Reading a Minibinder Interface on a CMP/dCMP-Type Deaminase Domain

The surface the binder covers is built from loops of the target, a CMP/dCMP-type deaminase domain-containing protein. It is a mixed surface: greasy leucine, isoleucine and phenylalanine side chains sit among charged and polar ones, and exposed stretches of backbone offer hydrogen bonds. Everything said here about structure or binding comes from computed models, not laboratory measurement.

Target sequence: MVSQTNPTFAVGDHEAFMEFALIQAQKSPPAANKFCVGAILVDAAKGKVLSTGYSLEYPRDYKGDPGTTHAEQCCFIKIADEHNLPEERIHEVLPANTALYTTMEPCNERLSGNMTCTTRILRLQSAIKTVYVGIKEPGTFIAHNDGQEKLEANGVKVVFPVEHWRDRITKVSMTGH

The binder is a 71-residue minibinder of three helices, with a loop joining the first two and a short tail after the third.

Starting design: MTEAELDALGRRIVYAFVERLDRLLAKGPRTIRQVRRMFRRFIRRLGLTDEQLAAVRAAWRRIMAELYDQR

Structure prediction before any mutation:
Amino acid sequence: MVSQTNPTFAVGDHEAFMEFALIQAQKSPPAANKFCVGAILVDAAKGKVLSTGYSLEYPRDYKGDPGTTHAEQCCFIKIADEHNLPEERIHEVLPANTALYTTMEPCNERLSGNMTCTTRILRLQSAIKTVYVGIKEPGTFIAHNDGQEKLEANGVKVVFPVEHWRDRITKVSMTGH
Amino acid sequence: MTEAELDALGRRIVYAFVERLDRLLAKGPRTIRQVRRMFRRFIRRLGLTDEQLAAVRAAWRRIMAELYDQR
């Protein structure tokens, strides 16, 4: 088995972290009915990437959760599996200064009714203190995502560190549309 | 009804709604709240039993995630 270790980048180098999240997004299988999203969890004090994820990295309906597995959830699943914990308990093993980088704003509504990534972040007992976001969700036929507002209302800081990459991230996100 | 028959019924009802929804979305965007309200009106008139409603809701979660959950 070929082992792949997660990289370390300079502490506070938000562009390097978001670049790595965008690389994850490029692994997502493209389809007309989904965005290609990438995410990473980071030990911000050390600049160490703790886990990675991309939309549909796990098969549809993974462990009975209907639909695609979002990039953020994939990050959480990997930490949970590594420590033999349920996803909702990974706050027990995350470093004190854990940040999430995602290429697209975490969802706060799903038409399916499935658990949102905003909820998955918030249930972790404030372990994730800052979420760095590439872009807001592009306008579509079902228009509205208030993930930033929900996170901020619950004490999670939301930062857009690469506003000048908007077109680049949008193009990757919409691959296959 | 068997479990398979309930699943088939639920899927047929949700896909019938999807055809209606797709025509409306071609004319402009809708909110999730608007779409759910439309669906509730759509199924209210069908006179479904509790177990049939459960099958419809299970099909809804799967089909909506497949077709419209854009992440």

In the starting model, binder Ile32, Val35, Trp60, Met64 and Tyr68 gather around target Leu111, while Leu25 and Pro29 meet target Phe141. Binder Asp69 pairs its charge with target Arg110, and binder Arg71 does the same with target Glu137. Each variant below is built on the best design so far and replaces it only if the prediction improves.

1. The first variant changes Ile32 to Leu in the second helix, Tyr68 to Arg in the third, and Asp69 to Ser and Gln70 to Arg in the tail. The modelled interface deteriorates badly, and the starting design stays. Before the change, Ile32 touches target Glu109, Arg110, Leu111 and Ile142, Tyr68 covers Leu111 and Phe141, Asp69 forms a salt bridge with Arg110, and Gln70 pairs backbone to backbone with Phe35. Afterwards the model finds no reliable placement for the new residues. One likely contributor is the uncharged serine, which cannot keep the salt bridge.

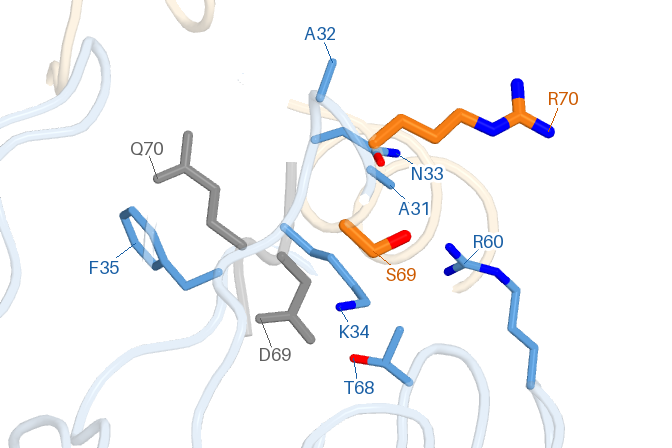
Binder Gln70 to Arg and Asp69 to Ser, laid onto the earlier design's pose, with old side chains gray, new ones orange and target residues, including Asn33, Lys34, Phe35 and Arg60, blue. Throughout, dashed lines are the polar contacts of just the one model drawn; the text counts only contacts that most of the models share.

2. Next come Arg36 to Ala in the second helix and Met64 to Phe, Ala65 to Thr and Tyr68 to Ile in the third. Predicted binding is much weaker, so none of these substitutions is kept. Arg36 had hydrogen-bonded to the backbone of target Arg110, Met64 had rested on Leu111 and Ser112, Ala65 had only grazed its neighbors, and Tyr68 had covered Leu111 and Phe141. No trustworthy new contacts can be read. Alanine's inability to replace the arginine hydrogen bond may be part of the cause.

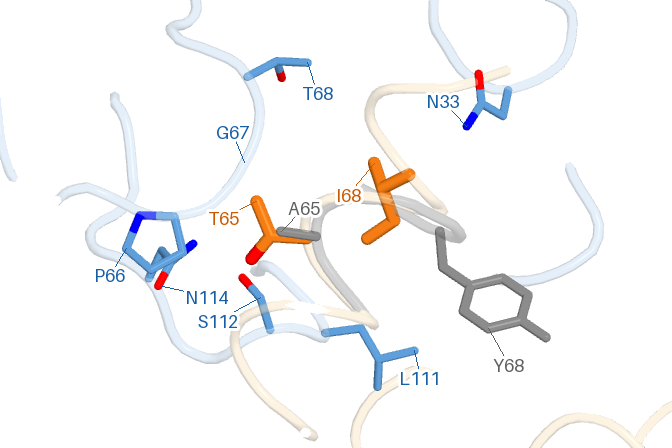
Binder Ala65 to Thr and Tyr68 to Ile, laid onto the earlier design's pose, near target Pro66, Gly67, Leu111, Ser112 and Asn114.

3. This variant pairs Arg61 to Gln, in the third helix, with Gln70 to Pro, in the tail. It brings a predicted gain, and both substitutions are carried forward. Gln61 keeps the hydrogen bond to target Asn114 that Arg61 made, and also touches Pro66. Pro70 keeps the backbone pairing with Phe35 and its packing there, but meets Thr140 instead of Phe141. Proline's stiffness may help hold the tail in place, though the two substitutions are not tested apart.

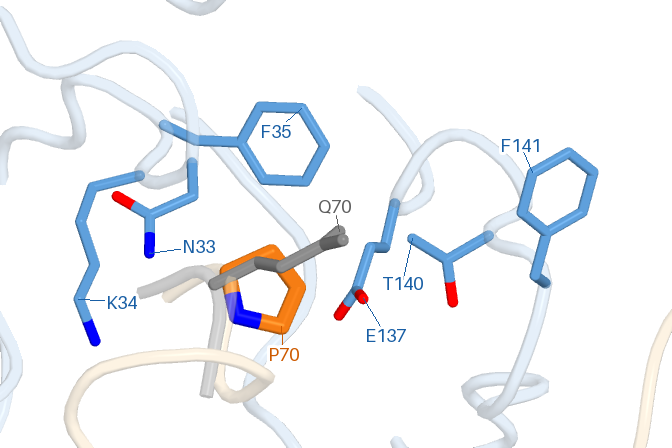
Binder Gln70 to Pro beside target Phe35, Glu137, Thr140 and Phe141.

4. Pro29 to Gly, in the loop between the first two helices, is combined with Ile32 to Ala in the second helix. Together they are expected to reduce affinity, and the best design so far stands. Pro29 had lain against target Phe141, whereas Gly29 only skims Ala143. Ile32 had touched Glu109, Arg110 and Leu111, and Ala32 loses Arg110. Both new side chains are smaller, which probably leaves less greasy surface buried.

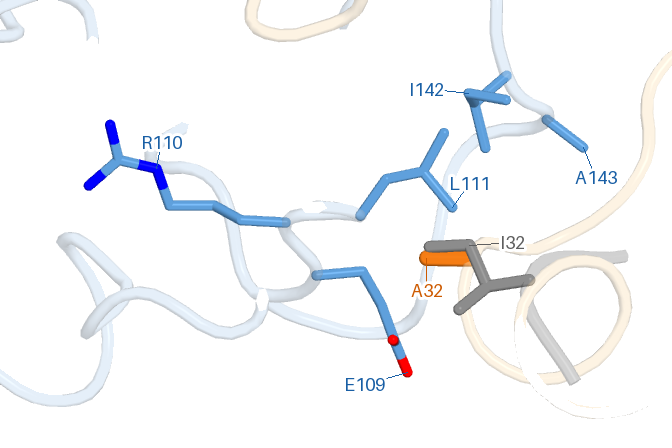
Binder Ile32 to Ala facing target Glu109, Arg110, Leu111 and Ile142.

5. Two tryptophans arrive at once: Met64 to Trp in the third helix and Pro70 to Trp in the tail. The result is a large predicted loss, and neither is kept. Met64 had packed against target Leu111 and Ser112, and Pro70 had paired with the backbone of Phe35 while touching Thr140. The model gives no dependable position for either tryptophan. Their bulk may simply be too much for these spots.

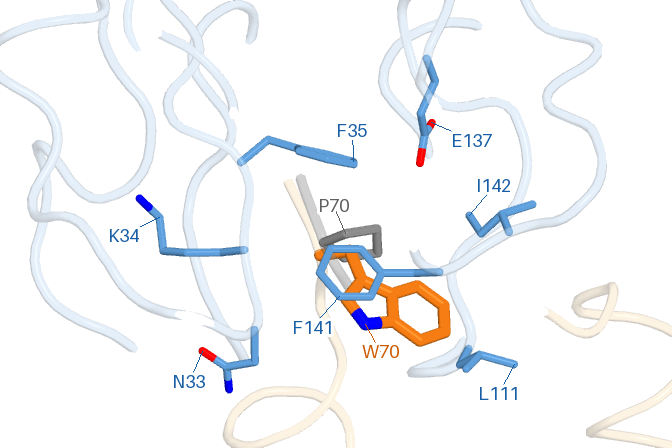
Binder Pro70 to Trp near target Lys34, Phe35, Glu137 and Phe141.

6. Here a single substitution, Pro29 to Val, tests the loop between the first two helices. The modelled interface worsens, and Pro29 remains. Val29 touches target Ala143 rather than Phe141, and the neighboring Arg30 loses its backbone pairing with Phe141. Since both side chains are nonpolar, the lost pairing seems a likelier reason than any change in polarity.

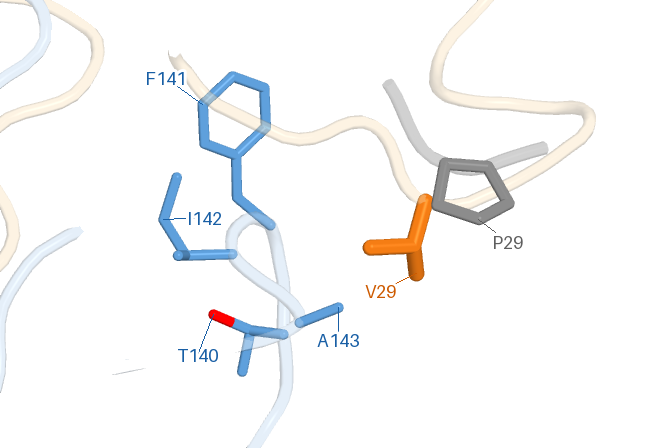
Binder Pro29 to Val beside target Thr140, Phe141, Ile142 and Ala143.

7. Four substitutions are made together: Arg30 to Leu in the first loop, Ala54 to Glu in the third helix, and Pro70 to Gln and Arg71 to His in the tail. Predicted binding is weaker, and all four are set aside. Leu30 keeps the backbone pairing with target Phe141, and position 54 has no lasting contact before or after. Gln70 keeps its pairing with Phe35 and adds a hydrogen bond to Thr140. His71 gains a hydrogen bond to Glu137, but the arginine's salt bridge with Glu72 and hydrogen bond to the Glu105 backbone disappear, which may outweigh the gains.

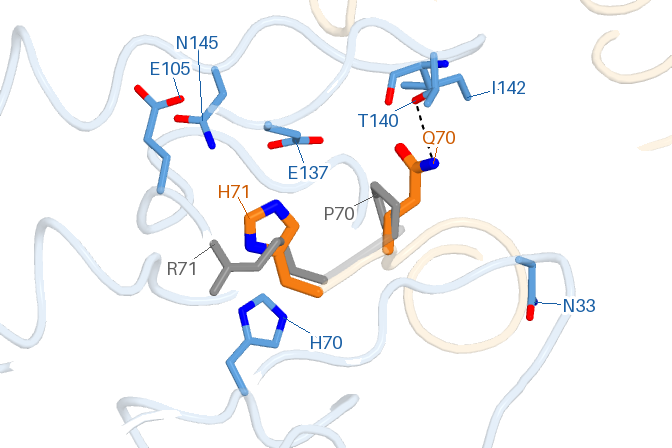
Binder Arg71 to His and Pro70 to Gln near target His70, Glu105, Glu137 and Thr140.

8. Leu25 to Ile in the first helix, Ile32 to Val in the second, Ala65 to Tyr in the third and Arg71 to Leu in the tail form the next variant. It suffers a predicted loss and is not adopted. Ile25 scarcely meets target Phe141 and Ile142, which Leu25 had packed against, and Val32 loses Arg110. Tyr65 adds contacts with Pro66, Gly67, Ser112 and Asn114, yet Trp60 lets go of Leu111 and Ser112. Leu71 still touches Glu137 but, being nonpolar, cannot replace the arginine's polar bonds, a plausible part of the loss.

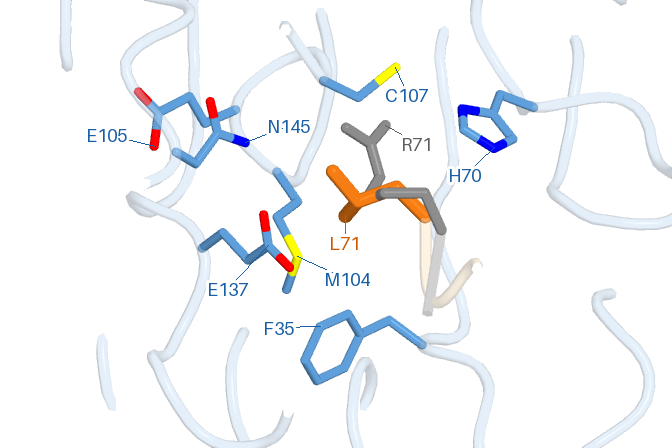
Binder Arg71 to Leu near target Phe35, Met104, Glu105 and Glu137.

9. Ala65 to Leu, in the third helix, is now made alone. It is expected to reduce affinity, so Ala65 stays. Leu65 keeps the backbone hydrogen bond to target Lys34 and gains packing on Pro66, Gly67, Ser112 and Asn114. Meanwhile Trp60 loses Leu111 and Ser112, and Arg36 loses a hydrogen bond to the Leu111 backbone. The larger side chain probably costs more around it than it earns, a reminder that new contacts do not guarantee a better interface.

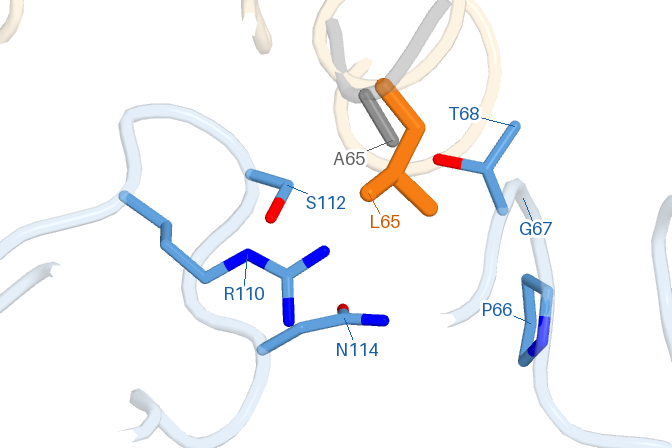
Binder Ala65 to Leu against target Pro66, Gly67, Ser112 and Asn114.

10. Ile32 to Leu, in the second helix, is another lone substitution. The prediction moves the wrong way, and isoleucine is retained. Leu32 still touches target Glu109 and Leu111 but not Arg110, Arg36 again loses its bond to the Leu111 backbone, and Tyr68 drops Ile142. The two side chains are equally greasy and equal in size, so shape, rather than polarity, is the likelier issue.

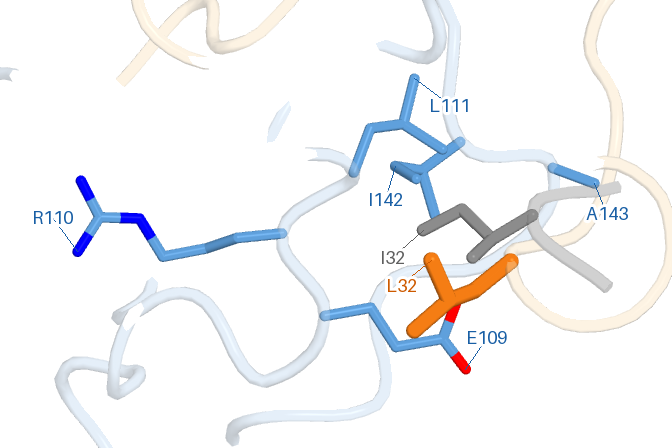
Binder Ile32 to Leu facing target Glu109, Arg110, Leu111 and Ile142.

11. Leu25 to Lys, in the first helix, joins Thr31 to Ser, in the following loop. The modelled interface deteriorates, and both are dropped. Leu25 had packed on target Phe141 and Ile142, while Lys25 holds no steady contact. Thr31 had merely brushed Ile142, and Ser31 loses even that. Nearby, Arg30 gives up its backbone pairing with Phe141. A charged lysine is probably a poor match for two greasy neighbors.

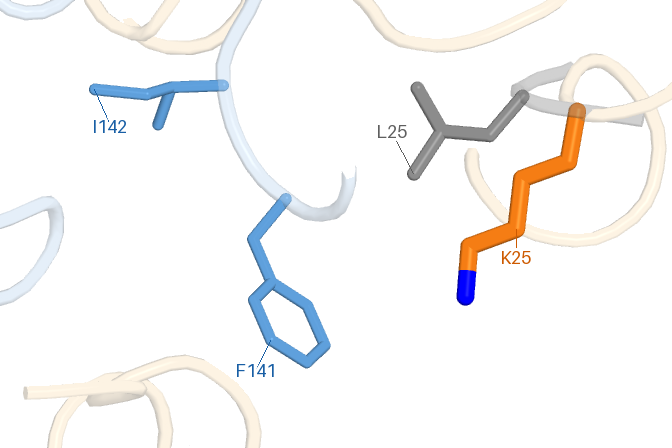
Binder Leu25 to Lys near target Phe141 and Ile142.

12. In the tail, Arg71 to Gln is tried alone. The modelled interface improves, and Gln71 joins the best design so far. Arg71 had formed a salt bridge with target Glu72, hydrogen-bonded to the Glu105 backbone and touched Met104 and Glu137. Gln71 gives these up for side-chain hydrogen bonds to Glu72 and the Ala71 backbone, plus a backbone hydrogen bond to Thr68. Glutamine can hydrogen-bond without a charge, but the contacts alone do not show why this exchange should win.

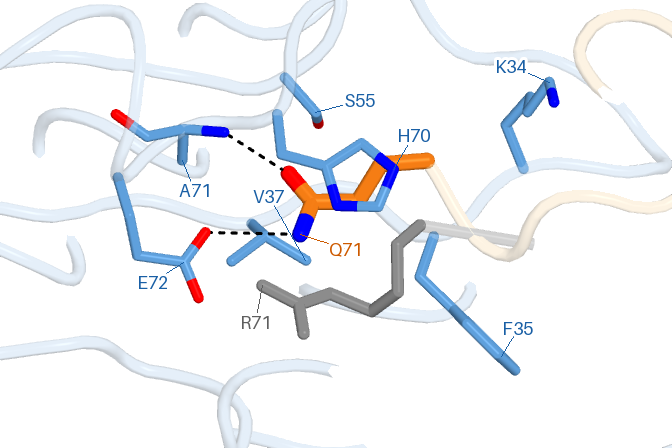
Binder Arg71 to Gln near target Val37, Ser55, His70, Ala71 and Glu72.

13. The next variant takes Arg36 to Lys in the second helix, Leu67 to Met and Tyr68 to Leu in the third, and Pro70 to Tyr in the tail. Predicted binding is far weaker, and the best design so far is unchanged. Arg36 had bonded to the backbone of target Arg110, Leu67's backbone to Asn33, Tyr68 had packed on Leu111 and Ile142, and Pro70 had paired with Phe35. No new contact can be trusted. A large tyrosine in place of compact Pro70 may contribute.

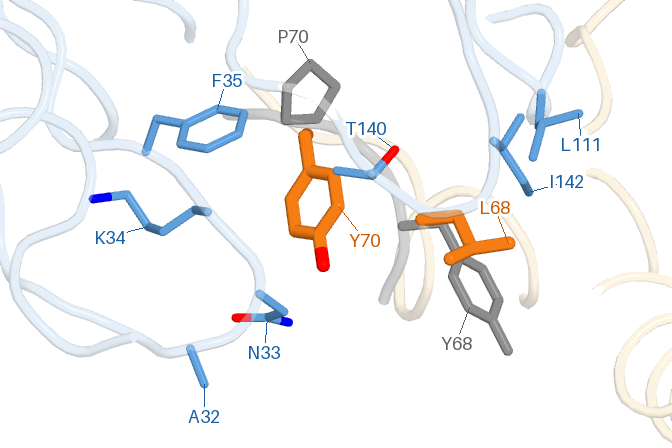
Binder Pro70 to Tyr and Tyr68 to Leu near target Asn33, Phe35, Leu111 and Ile142.

14. Ala65 to Pro and Glu66 to Leu, in the third helix, accompany Pro70 to Ala and Gln71 to Val in the tail. This is a large predicted loss, and nothing is kept. Ala65 and Glu66 had made backbone hydrogen bonds to target Lys34, Glu66 also held a salt bridge with Arg60, Pro70 had paired with Phe35, and Gln71 had bonded to Glu72. The new arrangement cannot be read with confidence. Uncharged Leu66 cannot keep the salt bridge, which may be one cause among several.

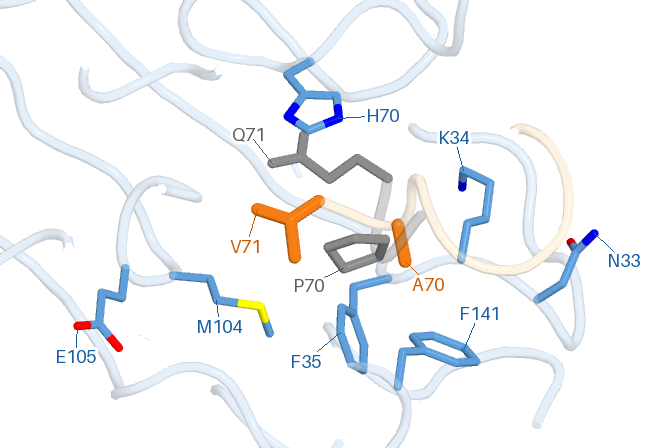
Binder Gln71 to Val and Pro70 to Ala near target Lys34, Phe35, His70 and Glu105.

15. Leu25 to Lys in the first helix returns, now with Arg36 to Asp in the second. The variant is expected to reduce affinity sharply, and both original residues stay. This time Lys25 does touch target Phe141, though it misses Ile142. Asp36 has no steady contact, where Arg36 had hydrogen-bonded to the Arg110 backbone. The shorter aspartate probably cannot replace that bond, but the pair is not separated.

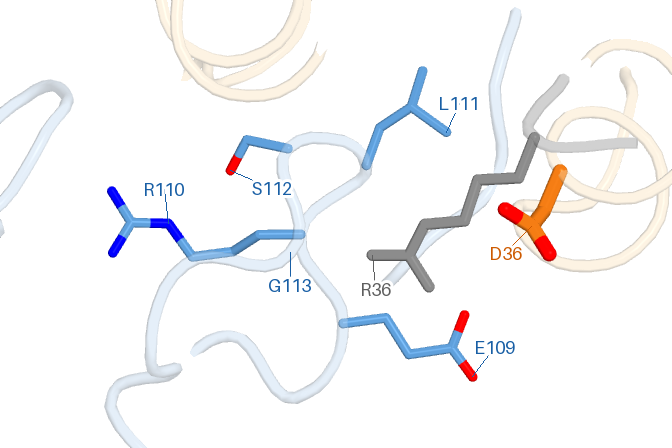
Binder Arg36 to Asp near target Glu109, Arg110, Leu111 and Ser112.

16. Arg30 to Leu in the first loop, Arg33 to Pro in the second helix, Met64 to Ile in the third and Asp69 to Glu in the tail are made together. Predicted binding is stronger, and all four are carried forward. Leu30 keeps the backbone pairing with target Phe141, position 33 has no steady contact either way, and Ile64 still packs on Leu111 and Ser112. Glu69 keeps the salt bridge with Arg110, trading side-chain bonds to Thr68 and His70 for others to Ser112 and the backbones of Leu111 and Ser112. Its longer acidic side chain may help, but the gain belongs to the set.

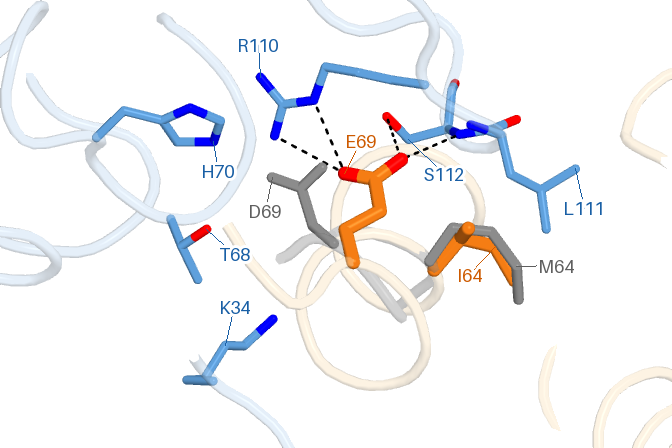
Binder Asp69 to Glu and Met64 to Ile near target Lys34, Arg110, Leu111 and Ser112.

The last variant is the best design overall, with a large predicted gain over the starting one.

Final design: MTEAELDALGRRIVYAFVERLDRLLAKGPLTIPQVRRMFRRFIRRLGLTDEQLAAVRAAWQRIIAELYEPQ

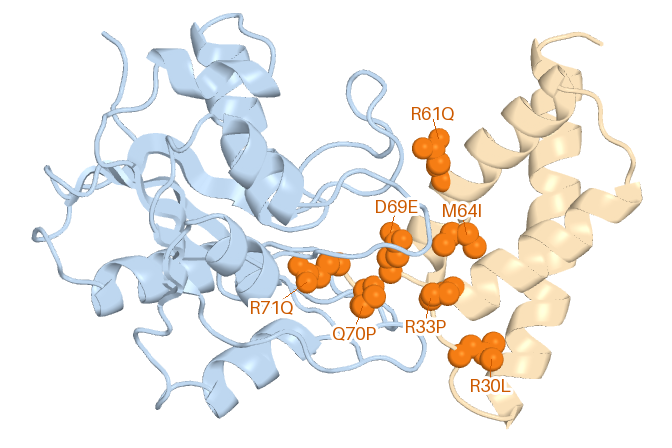
The whole final complex, with the target pale blue, the binder pale orange and the side chains that differ from the start shown as orange spheres.

What does this target want from a binder? Around target Leu111, the predictions favor fitted greasy side chains: isoleucine at 32, where leucine alone does worse, with Trp60 and either methionine or isoleucine at 64. Position 65 should stay small, since leucine there costs predicted affinity despite its extra contacts. Near target Phe141 and Ile142, they favor Leu25 and Pro29, and valine alone at 29 is worse.

Polar partners matter too. Arg36 reaches the target's backbone, and every variant that replaces it fares far worse, always alongside other changes. An acid at 69 suits target Arg110, and Glu66 suits Arg60. In the tail, proline at 70 sits in the better designs and glutamine at 71 beats arginine on its own. The evidence against other residues at 70 comes only from combined variants, as does the support for glutamine at 61 and glutamate at 69. Leucine at 30 appears in both a weaker and a stronger variant, so its own effect stays open. The predictions advise against bulk at 65, charge at 25, and trading away established polar contacts merely to add more surface.